The binder covered a largely nonpolar helical face of its target, an HTH marR-type domain-containing protein, together with the ends of two neighbouring helices and the loops leading out of them. All complexes described here were modelled, and the binding outcomes were predicted from those models, not measured.

Target sequence: MADPNIGLLLYIPYRELENRVFAALAEAGFDDITTAQARIFQRVGPHGSRLTELAEAAQVTKQTAGFLVDQLERAGYVERTPDPTDARARLVRIAQRGLTAMPIAGAVIADVEAEWTAHLGQRRMAALRDALARLREVTDSYL

Starting binder, a 65-residue minibinder with three helices: SKRKEMRKAFKEYFKTSEYKKLFSEYMKVVKKPRKKGRPVELSDLSPSLLSFVYPMYPYWHLLFF

The predicted pose of the binder on its target:
């Protein structure tokens, strides 16, 4: 494969990052979370997210998001709490098991970013991050 | 932006000996054998490690989102 398209160029480093995070989590005993569940988990906002917001952010149906959140909740990664701005709504928030997993995932992400920075140089890595953040403005419907 | 500045400050914190010590201590607790291989829980953490995990939650969240 000589020249991957832009989709593959984005996917390959993301897959490597994701694989390294999952390997570290599994080694630490967090082996009860799937990639589909983690992709929902990583979209949960700092003050919680409504299920419809998670479905849109993760680009899955509300039914699929509900199923994944139920699994995450049973495992202790998230919890549903009342939305303080609307008593009829529920927020999905990070729970205790999620709190204990996050430093492990965060350390791996930091290590990977340091490795990529060493390979690319600080200027290119900063430009890459900025370009991706700007692309998010037109690709992340949840924004 | 505030998020960008916080990420930069947090990235610099990851390089400190203080962080490396706390993370190393955290991983020692994480790696302790437990029945049925259950992962570490907040109840397993000393007060110093709770202070590491809990206040860092918003900063961890910024790294992911």
């Amino acid at each position: 494969m000589a020249d991957p398209n832009i989709g593959l160029l984005l996917y390959i480093p993301y897959r490597e990052l994701e694989n390294r995070v999952f390997a570290a989590l599994a080694e630490a005993g967090f082996d009860d979370i799937t990639t589909a569940q983690a992709r929902i988990f990583q979209r949960v906002g700092p003050h919680g997210s409504r299920l419809t917001e998670l479905a849109e952010a993760a680009q899955v149906t509300k039914q699929t998001a509900g199923f994944l959140v139920d699994q995450l909740e049973r495992a202790g990664y998230v919890e549903r709490t009342p939305d303080p701005t609307d008593a009829r709504a529920r927020l999905v928030r990070i729970a205790q098991r999620g709190l204990t997993a996050m430093p492990i995932a965060g350390a791996v992400i930091a290590d990977v970013e340091a490795e990529w920075t060493a390979h690319l140089g600080q200027r290119r890595m900063a430009a890459l991050r900025d370009a991706l953040a700007r692309l998010r403005e037109v690709t992340d419907s949840y924004l | 932006s505030k998020r960008k500045e916080m990420r930069k400050a947090f990235k610099e914190y990851f390089k400190t000996s203080e962080y490396k010590k706390l993370f190393s201590e955290y991983m020692k607790v994480v790696k302790k054998p437990r029945k049925k291989g259950r992962p570490v829980e907040l109840s397993d953490l000393s007060p110093s490690l709770l202070s590491f995990v809990y206040p860092m939650y918003p900063y961890w969240h910024l790294l992911f989102f």

At the outset, binder helices 2 and 3 lay against the target helix running from Q96 to A110. Binder Y26 hydrogen-bonded to the backbone of target T100, while V53 and W60 met target P103. To either side, binder V30 reached target A28, and binder H61 reached the target's V44–P46 loop. Each round altered the best binder so far, called the template.

In round 1, E41G ranked worse than the starting template. The glutamate, in a binder loop, had only grazed target T100, yet the variant could not be placed reliably on the target. Glycine may have made the loop too flexible.

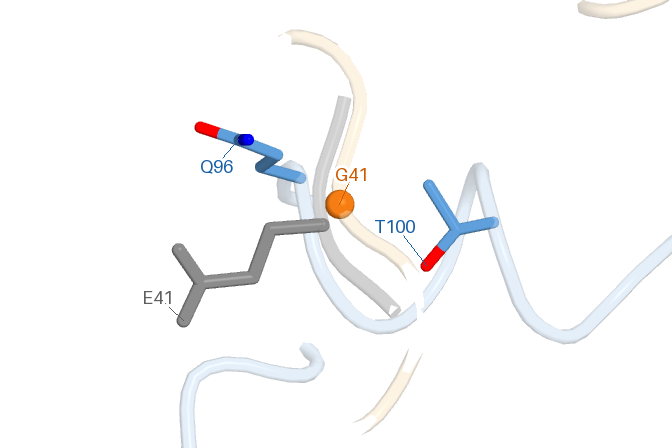
E41G near target Q96 and T100, with the old side chain gray, the new one orange and target residues blue. Throughout, dashed lines are the polar contacts of just the one model drawn; the text follows the consensus of the predictions, so the two can differ.

Round 2, R7W+V30I+V53L+W60Y, was predicted to impair binding. Binder R7 had sat near the like charge of target R129, V30 against target A28 and I104, and V53 and W60 around target P103. No dependable complex emerged, so no single change could be blamed.

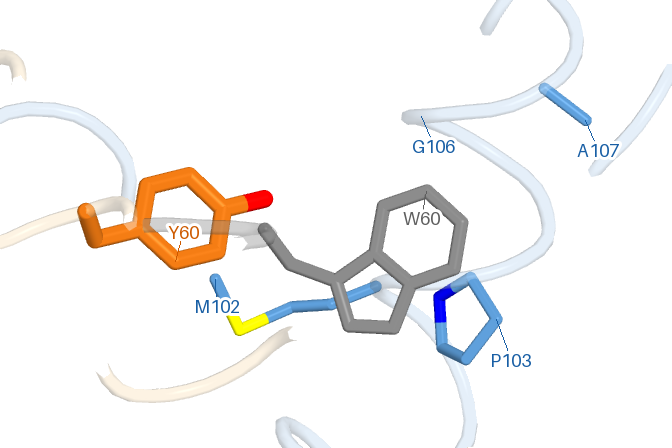
W60Y laid onto the template's pose, beside target M102, P103, G106 and A107.

R7W+Y54N+H61Y+F64N ranked worse in round 3, with the binder's position uncertain. Binder Y54 had covered target L99, and F64 target M102, A105 and I109. Small, polar asparagines probably suited these greasy surfaces poorly, though neither was tested alone.

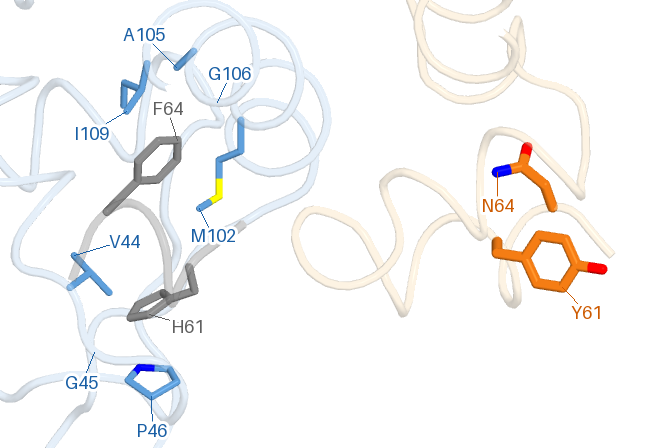
F64N and H61Y laid onto the template's pose, near target V44, P46, M102 and I109.

Round 4 tried V30S, which ranked worse. Valine had rested against target A28 and I104, and the variant had no well-defined placement. A hydroxyl was probably a poor substitute for branched hydrocarbon at this nonpolar spot.

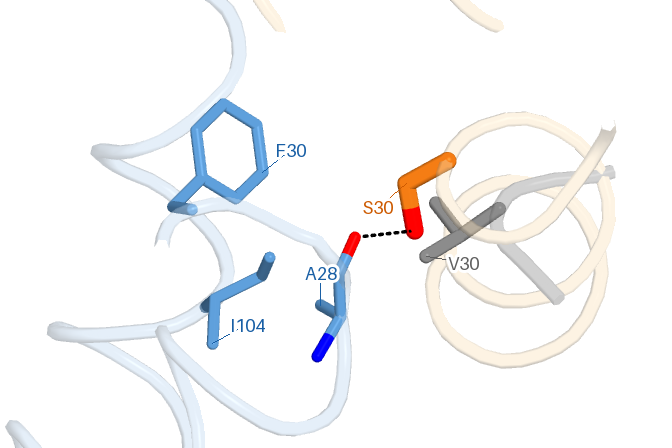
V30S beside target A28, F30 and I104.

In round 5, E41L was predicted to impair binding. The model gave no trustworthy arrangement, and the glutamate's marginal contact with target T100 did little to explain why.

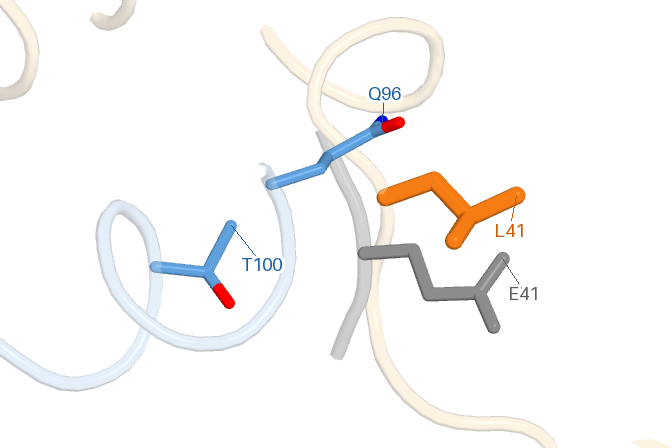
E41L beside target Q96 and T100.

Round 6 combined P33A+E41L+S51K+P55I, ranked far better and became the template. Binder L41 now lay against target Q96, while A33, K51 and I55 made no lasting target contact. Elsewhere, binder M27 reached target I104, and R34 hydrogen-bonded to the backbone of target E27. Binder P39 left target G29 and F30, and V40 lost its backbone hydrogen bond to target T100.

Since E41L alone had ranked worse, the gain needed at least one of its companions. Proline lacks the amide hydrogen used in helical hydrogen bonding, so replacing prolines in helices 2 and 3 may have let them settle better against the target.

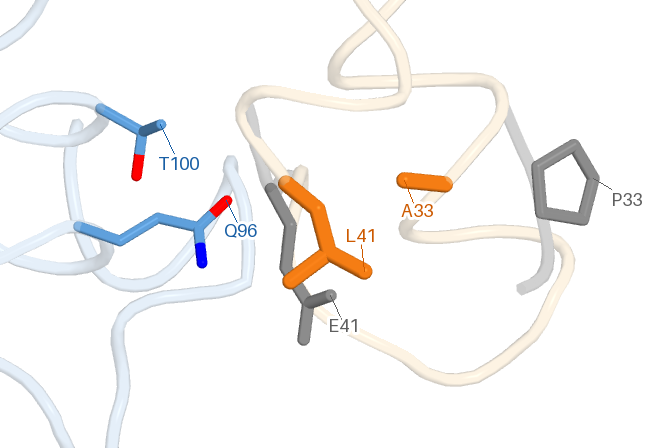
E41L and P33A, with target Q96 and T100.

Y57A, in round 7, was predicted to improve binding and was carried forward. Tyrosine had hydrogen-bonded to the backbone of target P46 and leaned on target L99 and M102, which alanine only brushed. Binder V40 also left target F30. These losses did not explain the gain; perhaps the large ring had crowded the interface.

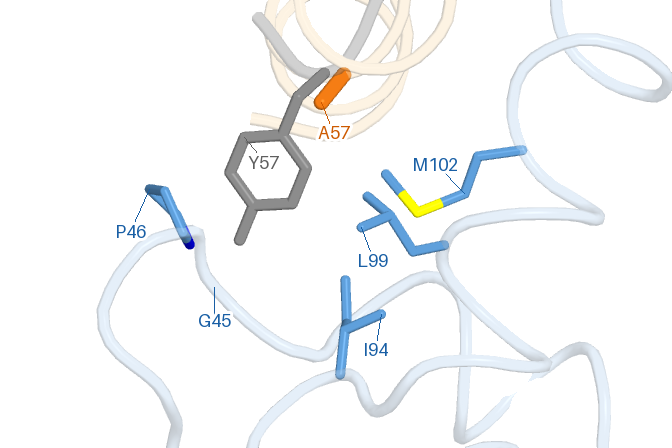
Y57A among target P46, I94, L99 and M102.

In round 8, R34F ranked about level with the template and was not kept. Phenylalanine preserved contact with target A28 and G29 but gave up target E27, and binder V30 left target I104. A flat ring against these small residues may have compensated for arginine's lost hydrogen bond.

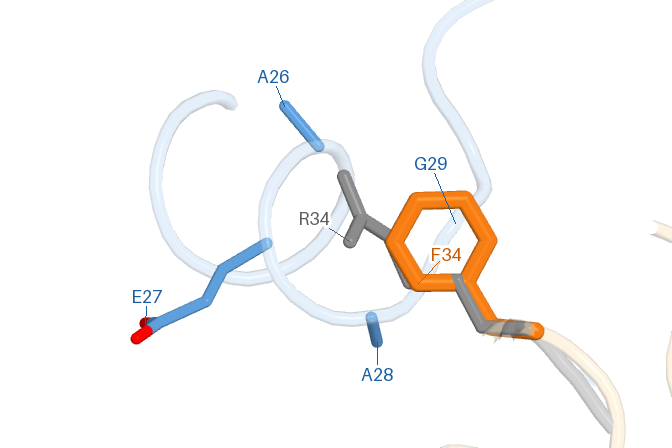
R34F beside target A26, E27, A28 and G29.

Round 9, R7S+M27L+H61Q+F65M, ranked far worse. Binder S7 lost target R129, L27 lost target I104, and position 65 shifted from target R43–G45 to G45, P46 and R136. Binder Q61 gained hydrogen bonds to the backbone of target V44 and G45, but these apparently could not offset the lost packing, which extended to binder R34, L41 and Y59.

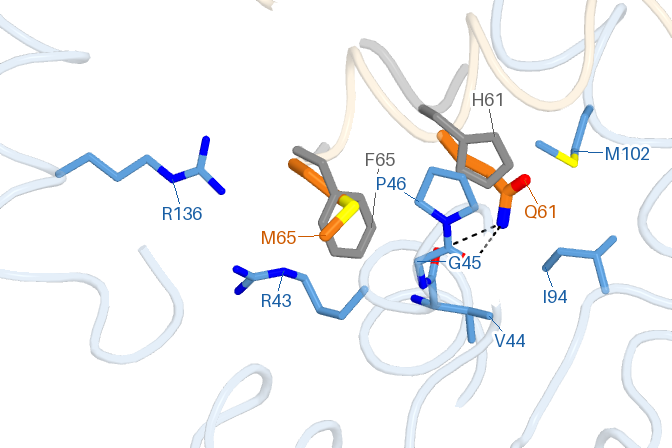
H61Q and F65M near target R43, V44, G45, P46 and R136.

R34E was predicted to impair binding severely in round 10. Glutamate touched only target G29, and binder Y59 left target A110. Target E27 lay near a helix's C-terminal end, where exposed carbonyls favor hydrogen-bond donors and positive charge. Glutamate offered neither and was probably repelled by that acidic residue as well.

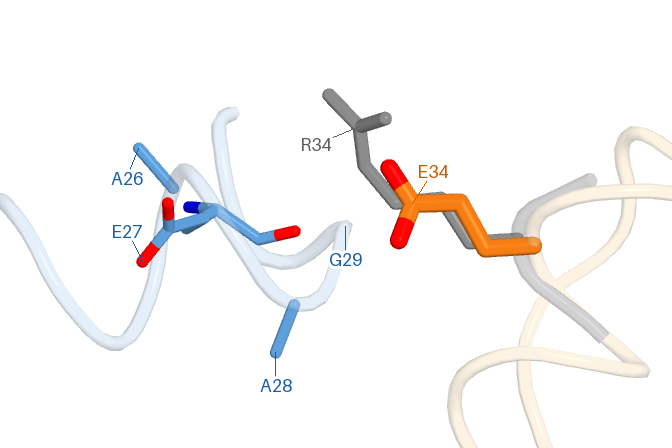
R34E beside target A26, E27, A28 and G29.

Round 11 introduced Y59M, which ranked far worse. Tyrosine had lain across target G106 and A110, whereas methionine found no stable contact, and binder V53 lost target P103. Glycine and alanine leave a shallow patch on a helix, which a broad ring probably covered better than a flexible chain.

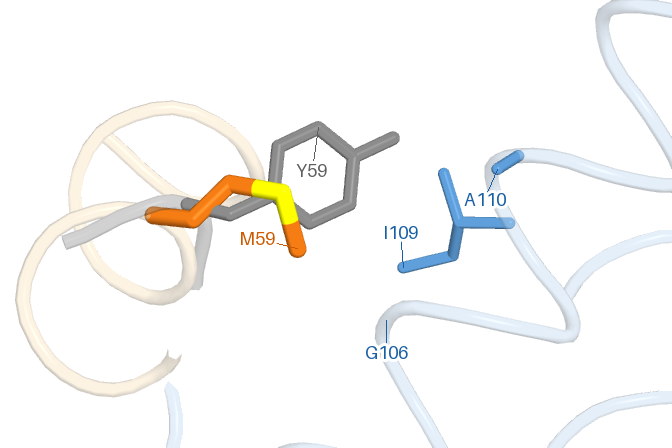
Y59M facing target G106, I109 and A110.

In round 12, F64L ranked far worse. Phenylalanine had contacted target Q42 and I109, with its backbone hydrogen-bonded to target R43. Leucine held none of these, and neighbouring binder F65 came away from target R43–G45, suggesting that the ring had anchored the binder's C-terminal end.

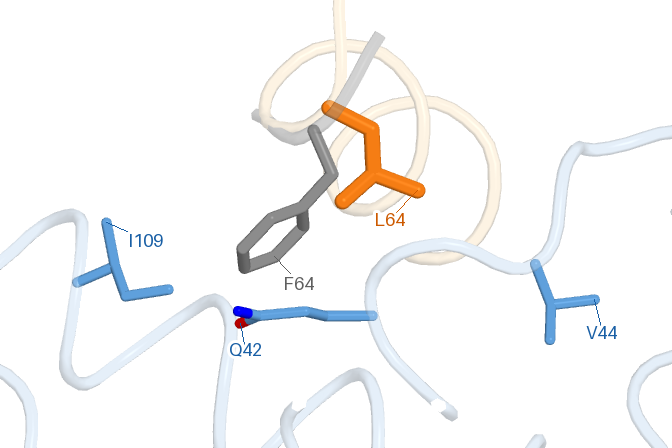
F64L near target Q42, V44 and I109.

R7G+Y26N+L42S+F64E, in round 13, was predicted to impair binding greatly, and no reliable complex was obtained. Binder Y26 had covered target P103 and I104, L42 target Q96, L99 and T100, and F64 target Q42 and I109. Making all three polar probably removed too much nonpolar contact, though glycine in helix 1 could also have contributed.

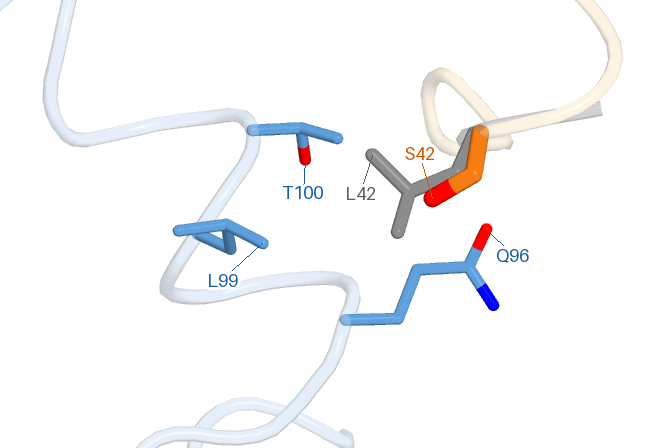
L42S laid onto the template's pose, beside target Q96, L99 and T100.

Round 14 tested R34L, which ranked far worse. Leucine retained only target A28, and binder V30, Y59 and W60 lost target I104, A110 and F41, respectively. Given the tolerance of phenylalanine, hydrophobicity alone seemed insufficient: the site may have preferred the reach and flat end shared by arginine and phenylalanine.

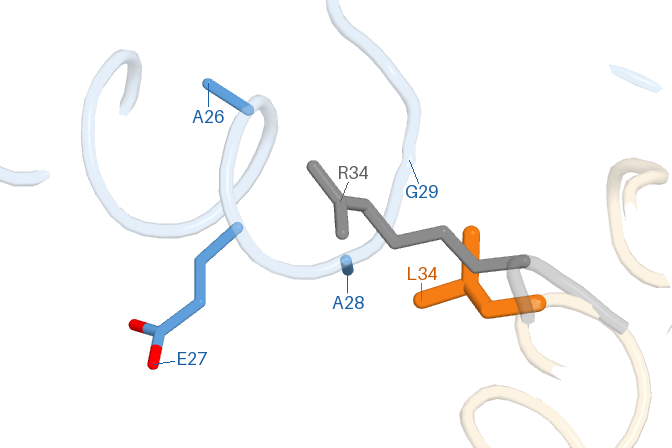
R34L beside target A26, E27, A28 and G29.

In round 15, F65Q was predicted to improve binding and entered the template. Phenylalanine had rested along target R43–G45; glutamine instead hydrogen-bonded to the backbone of target R43. At the chain's end, an amide able to pair with exposed backbone may have fitted better than a nonpolar ring.

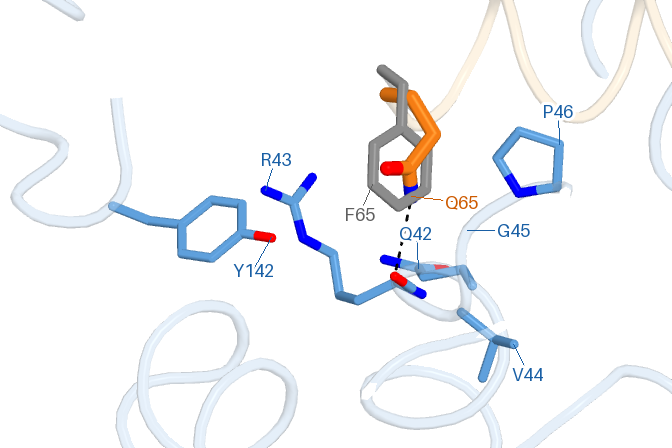
F65Q near target Q42, R43, V44 and G45.

Round 16 repeated F64L on this template, and it ranked far worse. Leucine touched target Q42 but lost target I109, and the hydrogen bonds from binder positions 64 and 65 to target R43 both disappeared. The ring thus seemed necessary with either neighbour.

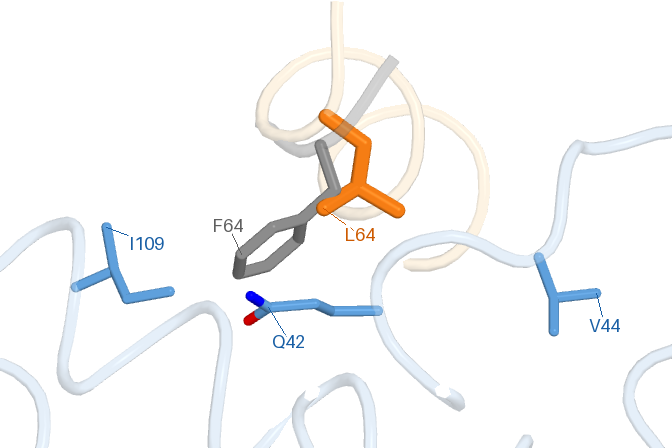
F64L with target Q42, V44 and I109.

K11E+R34F+L41T+Q65N left the ranking essentially unchanged in round 17 and was not adopted. Binder E11 stayed off the interface, T41 kept target Q96, and F34 covered target A28 and G29. The hydrogen bonds from binder positions 34 and 65 were lost, but a new salt bridge between binder K31 and target E27 may have compensated.

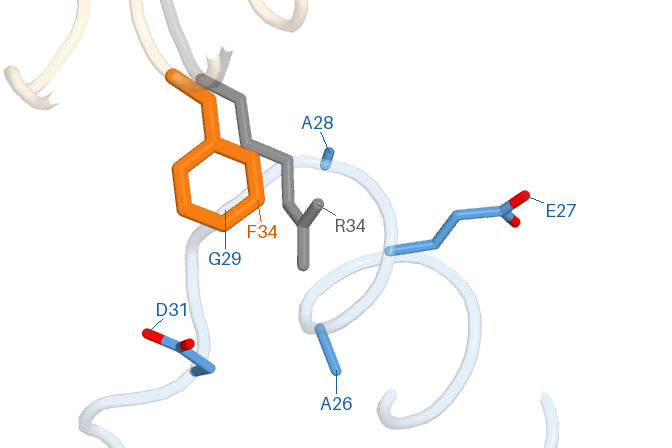
R34F beside target E27, A28, G29 and D31.

Round 18, R7Q+M27Y+F64S+Q65D, ranked far worse. Binder Y27 still met target I104, but Q7, S64 and D65 scarcely reached the target, and the hydrogen bonds to target R43 vanished. Binder K31 again paired with target E27. Losing the ring at binder position 64 was a plausible cause, though not isolated here.

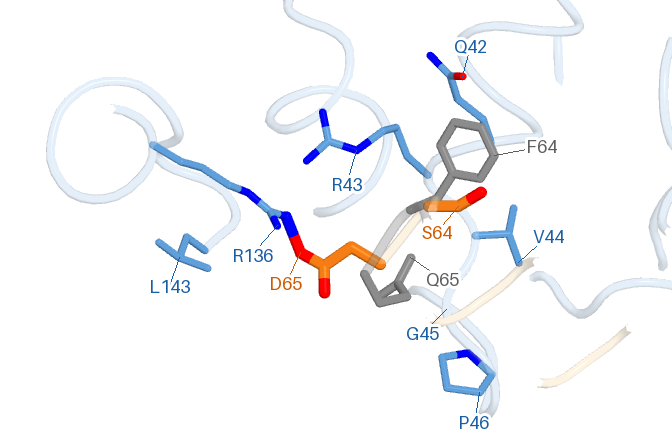
Q65D and F64S near target Q42, R43, V44 and R136.

In round 19, F14W+R34T+W60Y+H61Q was predicted to impair binding. Binder W14 spread over target G106, A107 and A110, and Q61 hydrogen-bonded to the backbone of target V44 and G45. However, binder T34 only skimmed target E27 and A28, Y60 traded target F41, Q42 and A105 for P103 and G106, and binder Y26 and M27 left target I104. Together, the losses apparently outweighed the gains.

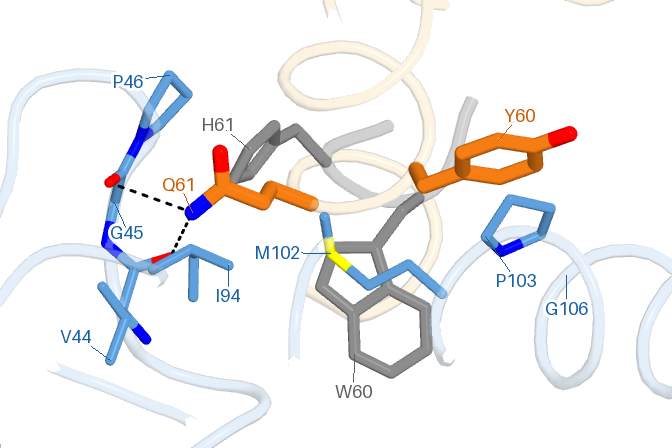
H61Q and W60Y near target V44, G45, M102, P103 and G106.

The best design overall came from round 15. It carried P33A+E41L+S51K+P55I+Y57A+F65Q, ranked far better than the start and had a confidently modelled interface.

Final sequence: SKRKEMRKAFKEYFKTSEYKKLFSEYMKVVKKARKKGRPVLLSDLSPSLLKFVYIMAPYWHLLFQ

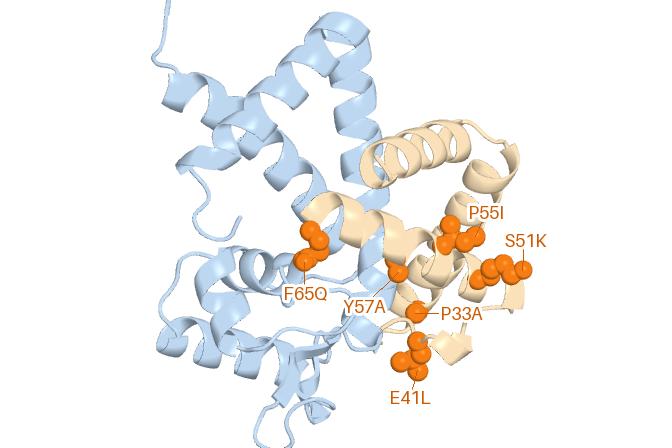
The whole final complex, with the target pale blue, the binder pale orange and side chains that differ from the start as orange spheres.

The predictions favored a binder that covered the target's L99–A110 face with nonpolar side chains. Binder Y26, M27, V30, L42, V53 and Y54 gathered around target L99, P103 and I104, and binder W60 spanned target F41 to A105, although only V30 among these was changed alone. Single changes supported aromatic rings at binder position 59, over target G106 and A110, and at position 64, against target Q42 and I109.

At the edges, the models favored hydrogen bonds to target backbone: glutamine at binder position 65 for target R43, and arginine at position 34 for target E27, with phenylalanine a roughly equal alternative there. They also preferred alanine to tyrosine at binder position 57, and leucine at 41 only within the combination that removed two helical prolines. The choices they disfavored in the binder were glutamate or leucine at 34, serine at 30, glycine at 41, and nonaromatic replacements for the rings at 59 and 64.